Our target is the bacterial anti-sigma F factor antagonist.

Here is its sequence: MQIHYETIGNTLVVKLKGELDHHVAERIRVELDEVISNKRSKNLIFDLKDMNFMDSSGIGVIIGRYKSIQKLGGKVAVVQTSNKVDKIFSLAGLYRIISKYETSEDALKCI

And here is the nanobody we started from: QVQLVESGGGMVQPGGSLRLSCAASGFTGKNITNSWVRRAPGKGPEWVSTIWVVGDVTGYADSVKGRFTISRDNAKNTLYLQMNSLKPEDTALYYCARIDQGDSFSFTIHWGQGTQVTVSS

Every structure and effect I describe comes from a prediction model rather than a measurement, so real binding may differ.

The first variant made the replacement Q101→E in CDR3, numbering straight along the chain. The glutamine lay against target D55 and S56, hydrogen bonding to both the side chain and the backbone of that serine. Predicted binding was stronger, and this became the working design. Glutamate kept both bonds, while binder F105 took over the packing against target D55. A charged carboxylate may simply be a better hydrogen bond acceptor here than an amide.

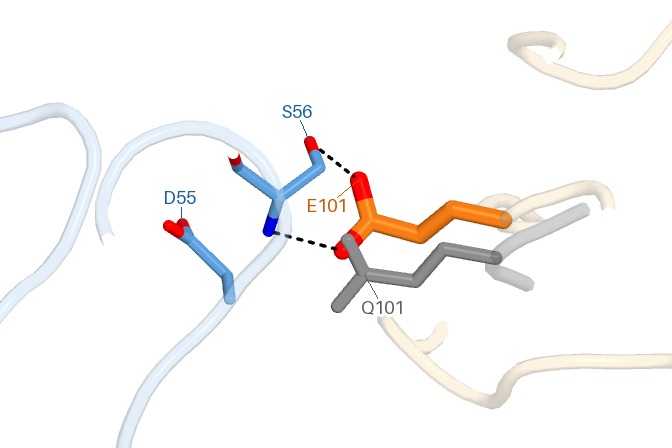
Q101→E beside target D55 and S56, with the old side chain in gray, the new one in orange and target residues in blue. In every panel, a dashed line is a polar contact in that particular model; the text counts only contacts that most of the models share.

Further along CDR3 came F105→P, which removed an aromatic ring touching target H22, F53 and D55. The replacement was predicted to be harmless but brought no gain, so phenylalanine stayed. Proline still met target F53 and D55 while losing H22, which suggests that the histidine contact was worth little.

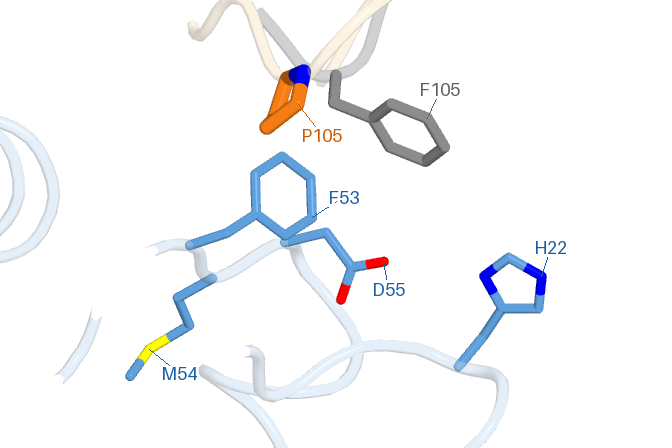
F105→P with target H22, F53, M54 and D55.

What about F105→H, offering those same three target residues a smaller, more polar ring? Predicted binding was about the same, and the working design was left alone. Histidine rested only on target F53. Taken with the proline, that points to a forgiving position where a large hydrophobic ring was dispensable.

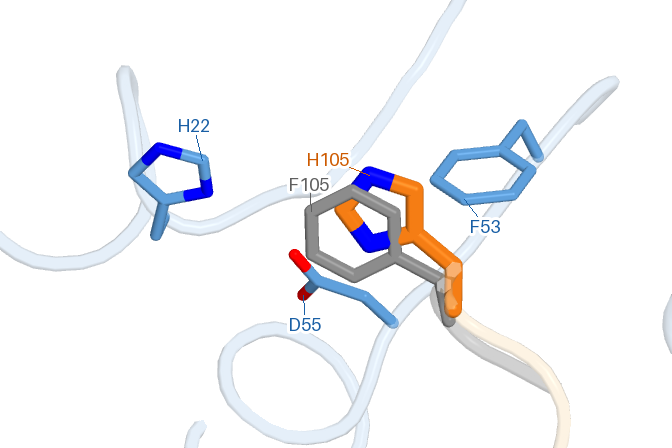
F105→H near target H22, F53 and D55.

Over in CDR1, T33→R put a long, positive side chain where a small threonine had sat against target A92. This was predicted to be tolerated, with no advantage, and was not kept. Arginine held the alanine contact and added a hydrogen bond to the backbone of target L91. Perhaps the cost of ordering so flexible a side chain cancelled what the bond supplied.

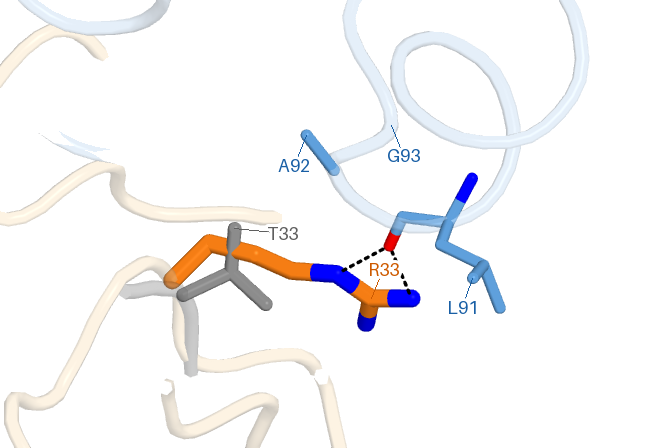
T33→R alongside target L91, A92 and G93.

Back in CDR3, E101→T exchanged the glutamate, with its hydrogen bonds to target S56, for a short, branched alcohol. By the model, this variant was far less likely to bind, and it was dropped. The nanobody could not be placed reliably, so I have no new contacts to describe. Threonine was probably too short to bond with the serine as glutamate had.

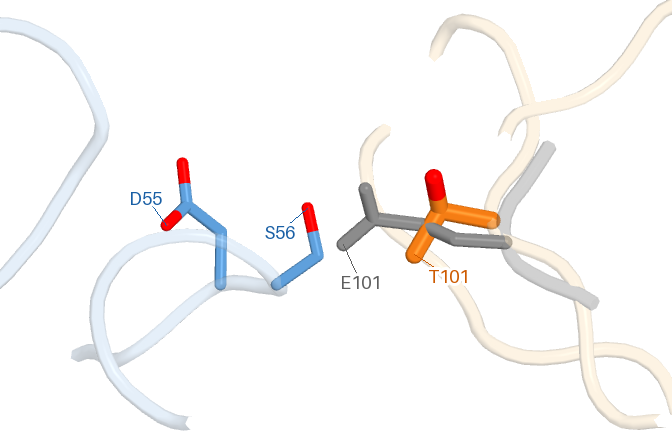
E101→T with target D55 and S56.

E101→L presented that same target serine with a larger, wholly nonpolar side chain. It was expected to hurt, though less severely than threonine, and glutamate remained. Leucine leaned on target D55 and made no bonds to S56, and binder K30 lost its hold on the serine too. My reading is that packing offered some support but could not stand in for the polar contacts.

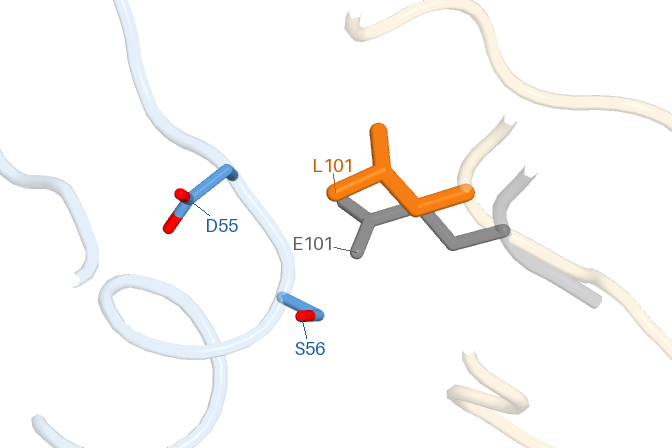
E101→L next to target D55 and S56.

The next variant, I99→N, made a CDR3 position polar where isoleucine had rested on target L91. Predicted binding was weaker, so the working design kept isoleucine. Asparagine did find a hydrogen bond to the backbone of target L91, but gave up the packing. Beside a leucine, hydrophobic contact was apparently worth more than a bond for which an amide must shed its water.

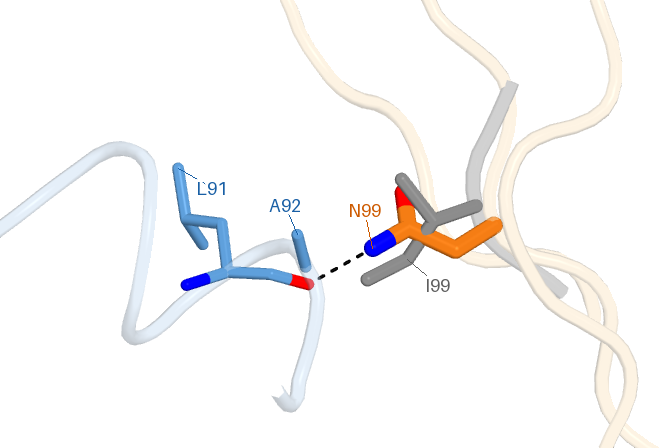
I99→N facing target L91 and A92.

Then three replacements arrived together: D56→N in CDR2, with E101→A and F107→W in CDR3. Binder D56 had only grazed target K67, E101 had bonded to target S56, and F107 had covered target I59 and I88. The combination was predicted to be very damaging and was discarded, with no trustworthy complex to inspect. Alanine cannot make glutamate's side-chain bonds, which makes it a natural suspect, but we cannot separate its effect from the other two.

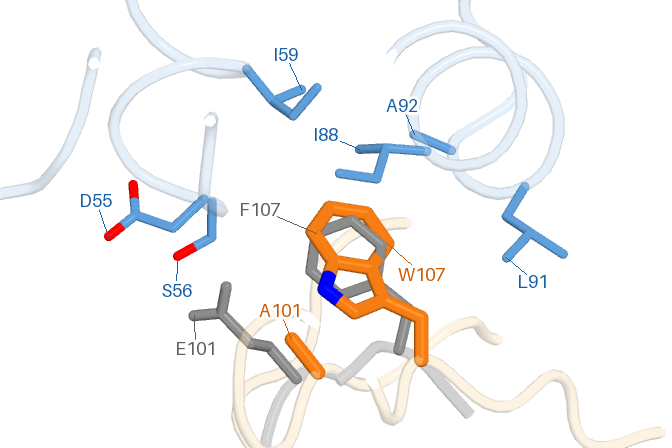
F107→W and E101→A among target D55, S56, I59, I88, L91 and A92.

In CDR2, G55→E added an acidic side chain where the binder had offered just a backbone hydrogen bond to target K67. This was predicted to be helpful, and it joined the working design. The backbone bond survived, while the new side chain lay along target G60, I63 and G64 and formed a salt bridge with target R29. Glycines leave an open patch on a helix, and glutamate seems to have covered one while bringing its charge to a suitable partner.

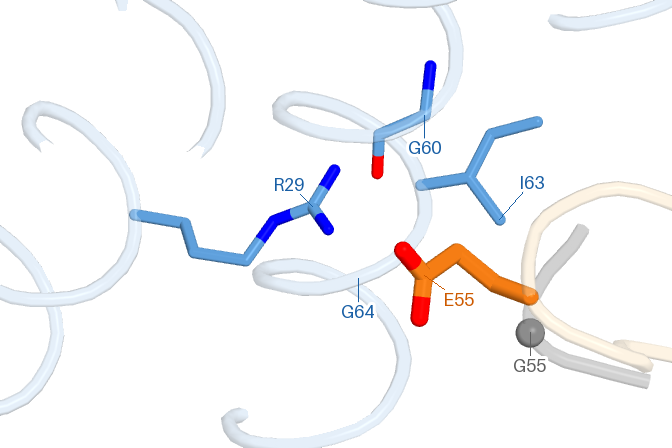
G55→E with target R29, G60, I63 and G64.

Staying in CDR2, consider W52→Q. The tryptophan touched target I63, G93, L94 and I97 and hydrogen bonded to the backbone of target A92. Predicted binding was much weaker with glutamine, so tryptophan was retained. The model found no convincing bound arrangement. Glutamine can donate a hydrogen bond too, so what it lacked was presumably the broad ring spanning this largely hydrophobic patch.

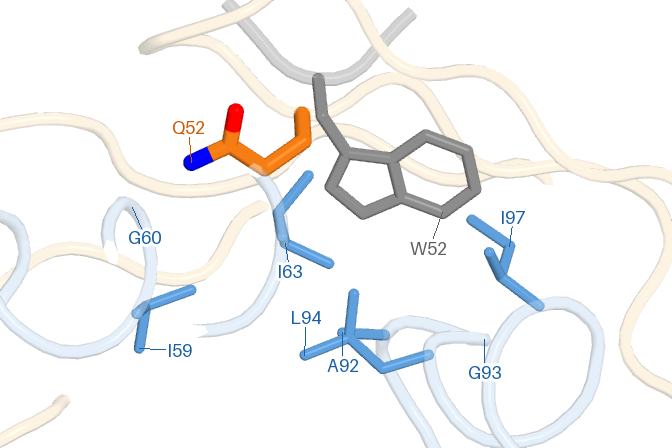
W52→Q amid target residues including I63, A92, G93, L94 and I97.

With E101→S, a small hydroxyl took the place of the carboxylate bonded to target S56. The replacement was expected to hurt badly and went no further. The new serine only just reached target S56, and the hydrogen bond from binder K30 to that residue disappeared as well. As with threonine, polarity without reach appeared to be of little use.

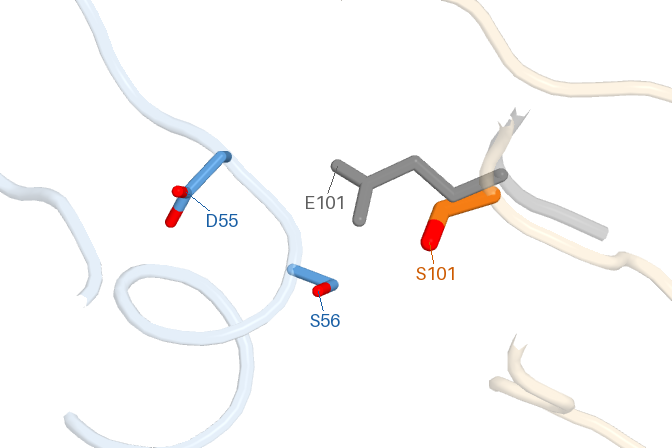
E101→S beside target D55 and S56.

I99→L moved a single branch in the CDR3 side chain that contacted target L91. The model made this variant more likely to bind, and it became the working design. Leucine met both L91 and A92 of the target. Elsewhere, binder F107 gained contact with target D55, and binder W52 lost target L94. Recalling the asparagine, I would infer that this site preferred a hydrophobic residue, and that leucine's shape fitted it better.

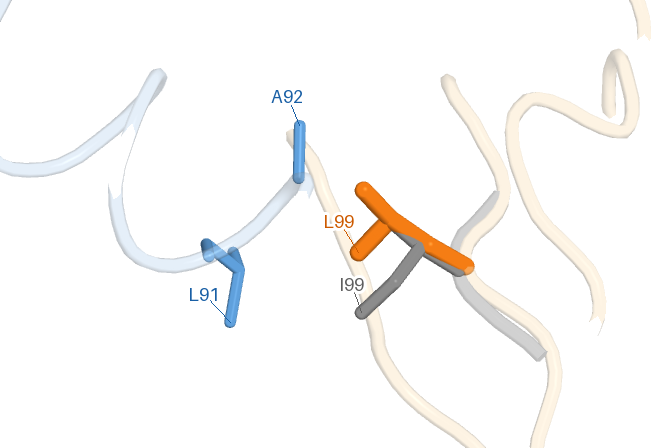
I99→L against target L91 and A92.

Another variant combined G102→D, S106→K and F107→L, all in CDR3. Neither the glycine nor the serine had a consistent partner on the target, whereas the phenylalanine touched target D55, I59 and I88. The set was predicted to be advantageous, and all three were carried forward. Yet binder D102 and K106 made no lasting target contact, and L107 merely brushed target I59 and I88. The contacts do not explain this gain, and no single replacement can take the credit.

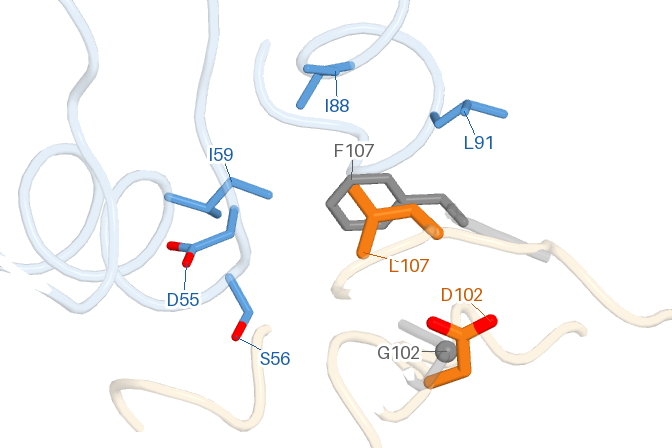
F107→L and G102→D with target D55, S56, I59, I88 and L91.

E101→D kept the charge and shortened the side chain by one carbon. The glutamate was then bonding to the side chain and backbone of target S56, close to the like charge of target D55. Aspartate was predicted to be harmful and was not adopted. It held the serine's side chain but lost the backbone bond, and a few packing contacts shifted elsewhere. The extra carbon was probably what allowed both bonds at once.

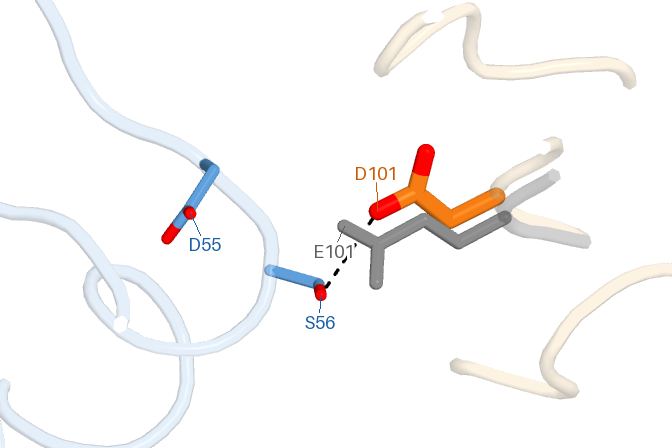
E101→D near target D55 and S56.

In CDR1 again, T33→V swapped a hydroxyl for a methyl group on the residue touching target A92. Predicted binding was essentially unchanged, and threonine stayed in the working design. Valine sat against the same alanine, so the hydroxyl seems to have contributed little.

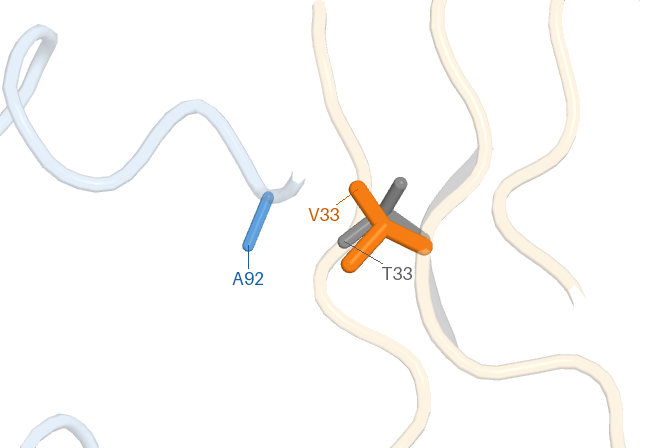
T33→V next to target A92.

Now take W52→Y and E55→H in CDR2, together with F105→E in CDR3. The tryptophan lay on target I63, G93, R96 and I97 and bonded to the A92 backbone. The glutamate paired with target R29, covered G60, I63 and G64, and made its backbone bond to K67. The phenylalanine touched target H22 and D55. This variant was predicted to be highly damaging and was set aside.

Tyrosine kept part of the packing and bonded to the backbone of target A92, G93 and L94. Histidine lost the salt bridge, retaining only target G64 and the K67 bond, while binder E105 lay against target F53 and the similarly charged D55. A smaller ring, a missing salt bridge and charge repulsion could each have contributed, but this variant cannot tell us how much.

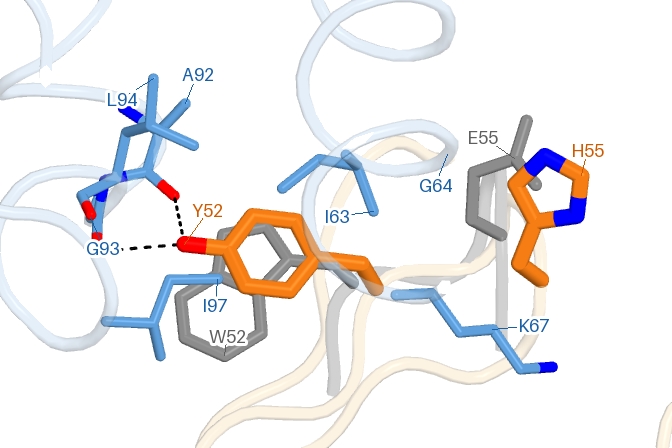
W52→Y and E55→H with target I63, G64, K67, A92, G93, L94 and I97.

That left the best design carrying G55→E, I99→L, Q101→E, G102→D, S106→K and F107→L. Its predicted binding was far stronger than that of the start, and the model was confident about its interface.

Here is that design: QVQLVESGGGMVQPGGSLRLSCAASGFTGKNITNSWVRRAPGKGPEWVSTIWVVEDVTGYADSVKGRFTISRDNAKNTLYLQMNSLKPEDTALYYCARLDEDDSFKLTIHWGQGTQVTVSS

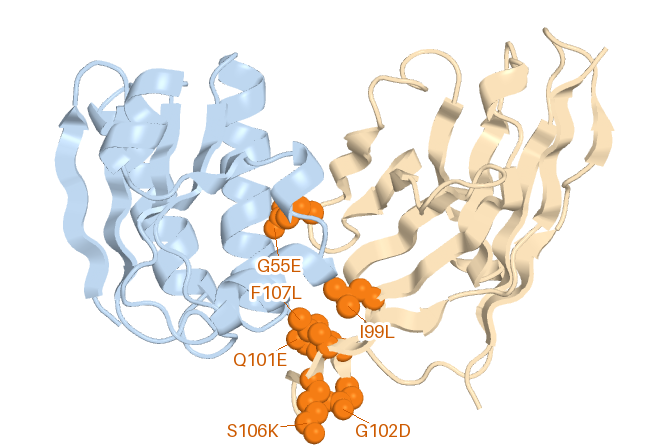
The whole final complex, with the target in pale blue, the binder in pale orange and the side chains that differ from the start as orange spheres.

So what does this target want from a binder? In CDR2, the predictions favored a broad aromatic residue, W52, over the patch around target I63 and I97. They also favored a long acidic residue, E55, running along the helix to target R29, with binder V54 and V57 packing nearby. In CDR3 they favored a hydrophobic L99 against target L91 and A92, and a glutamate at 101, long enough to accept hydrogen bonds from both the side chain and the backbone of target S56. Binder D102, K106 and L107 were favored as a set, for reasons that remained unclear.

There was room for variety at binder position 33, and at 105 for proline or histidine, although an acid there, beside target D55, deserves caution. What the predictions argued against was a short or nonpolar residue at binder position 101, a polar one at 99, and giving up the ring at 52. An added hydrogen bond did not reliably improve predicted binding, so look at what packing a replacement loses as well as what bond it gains.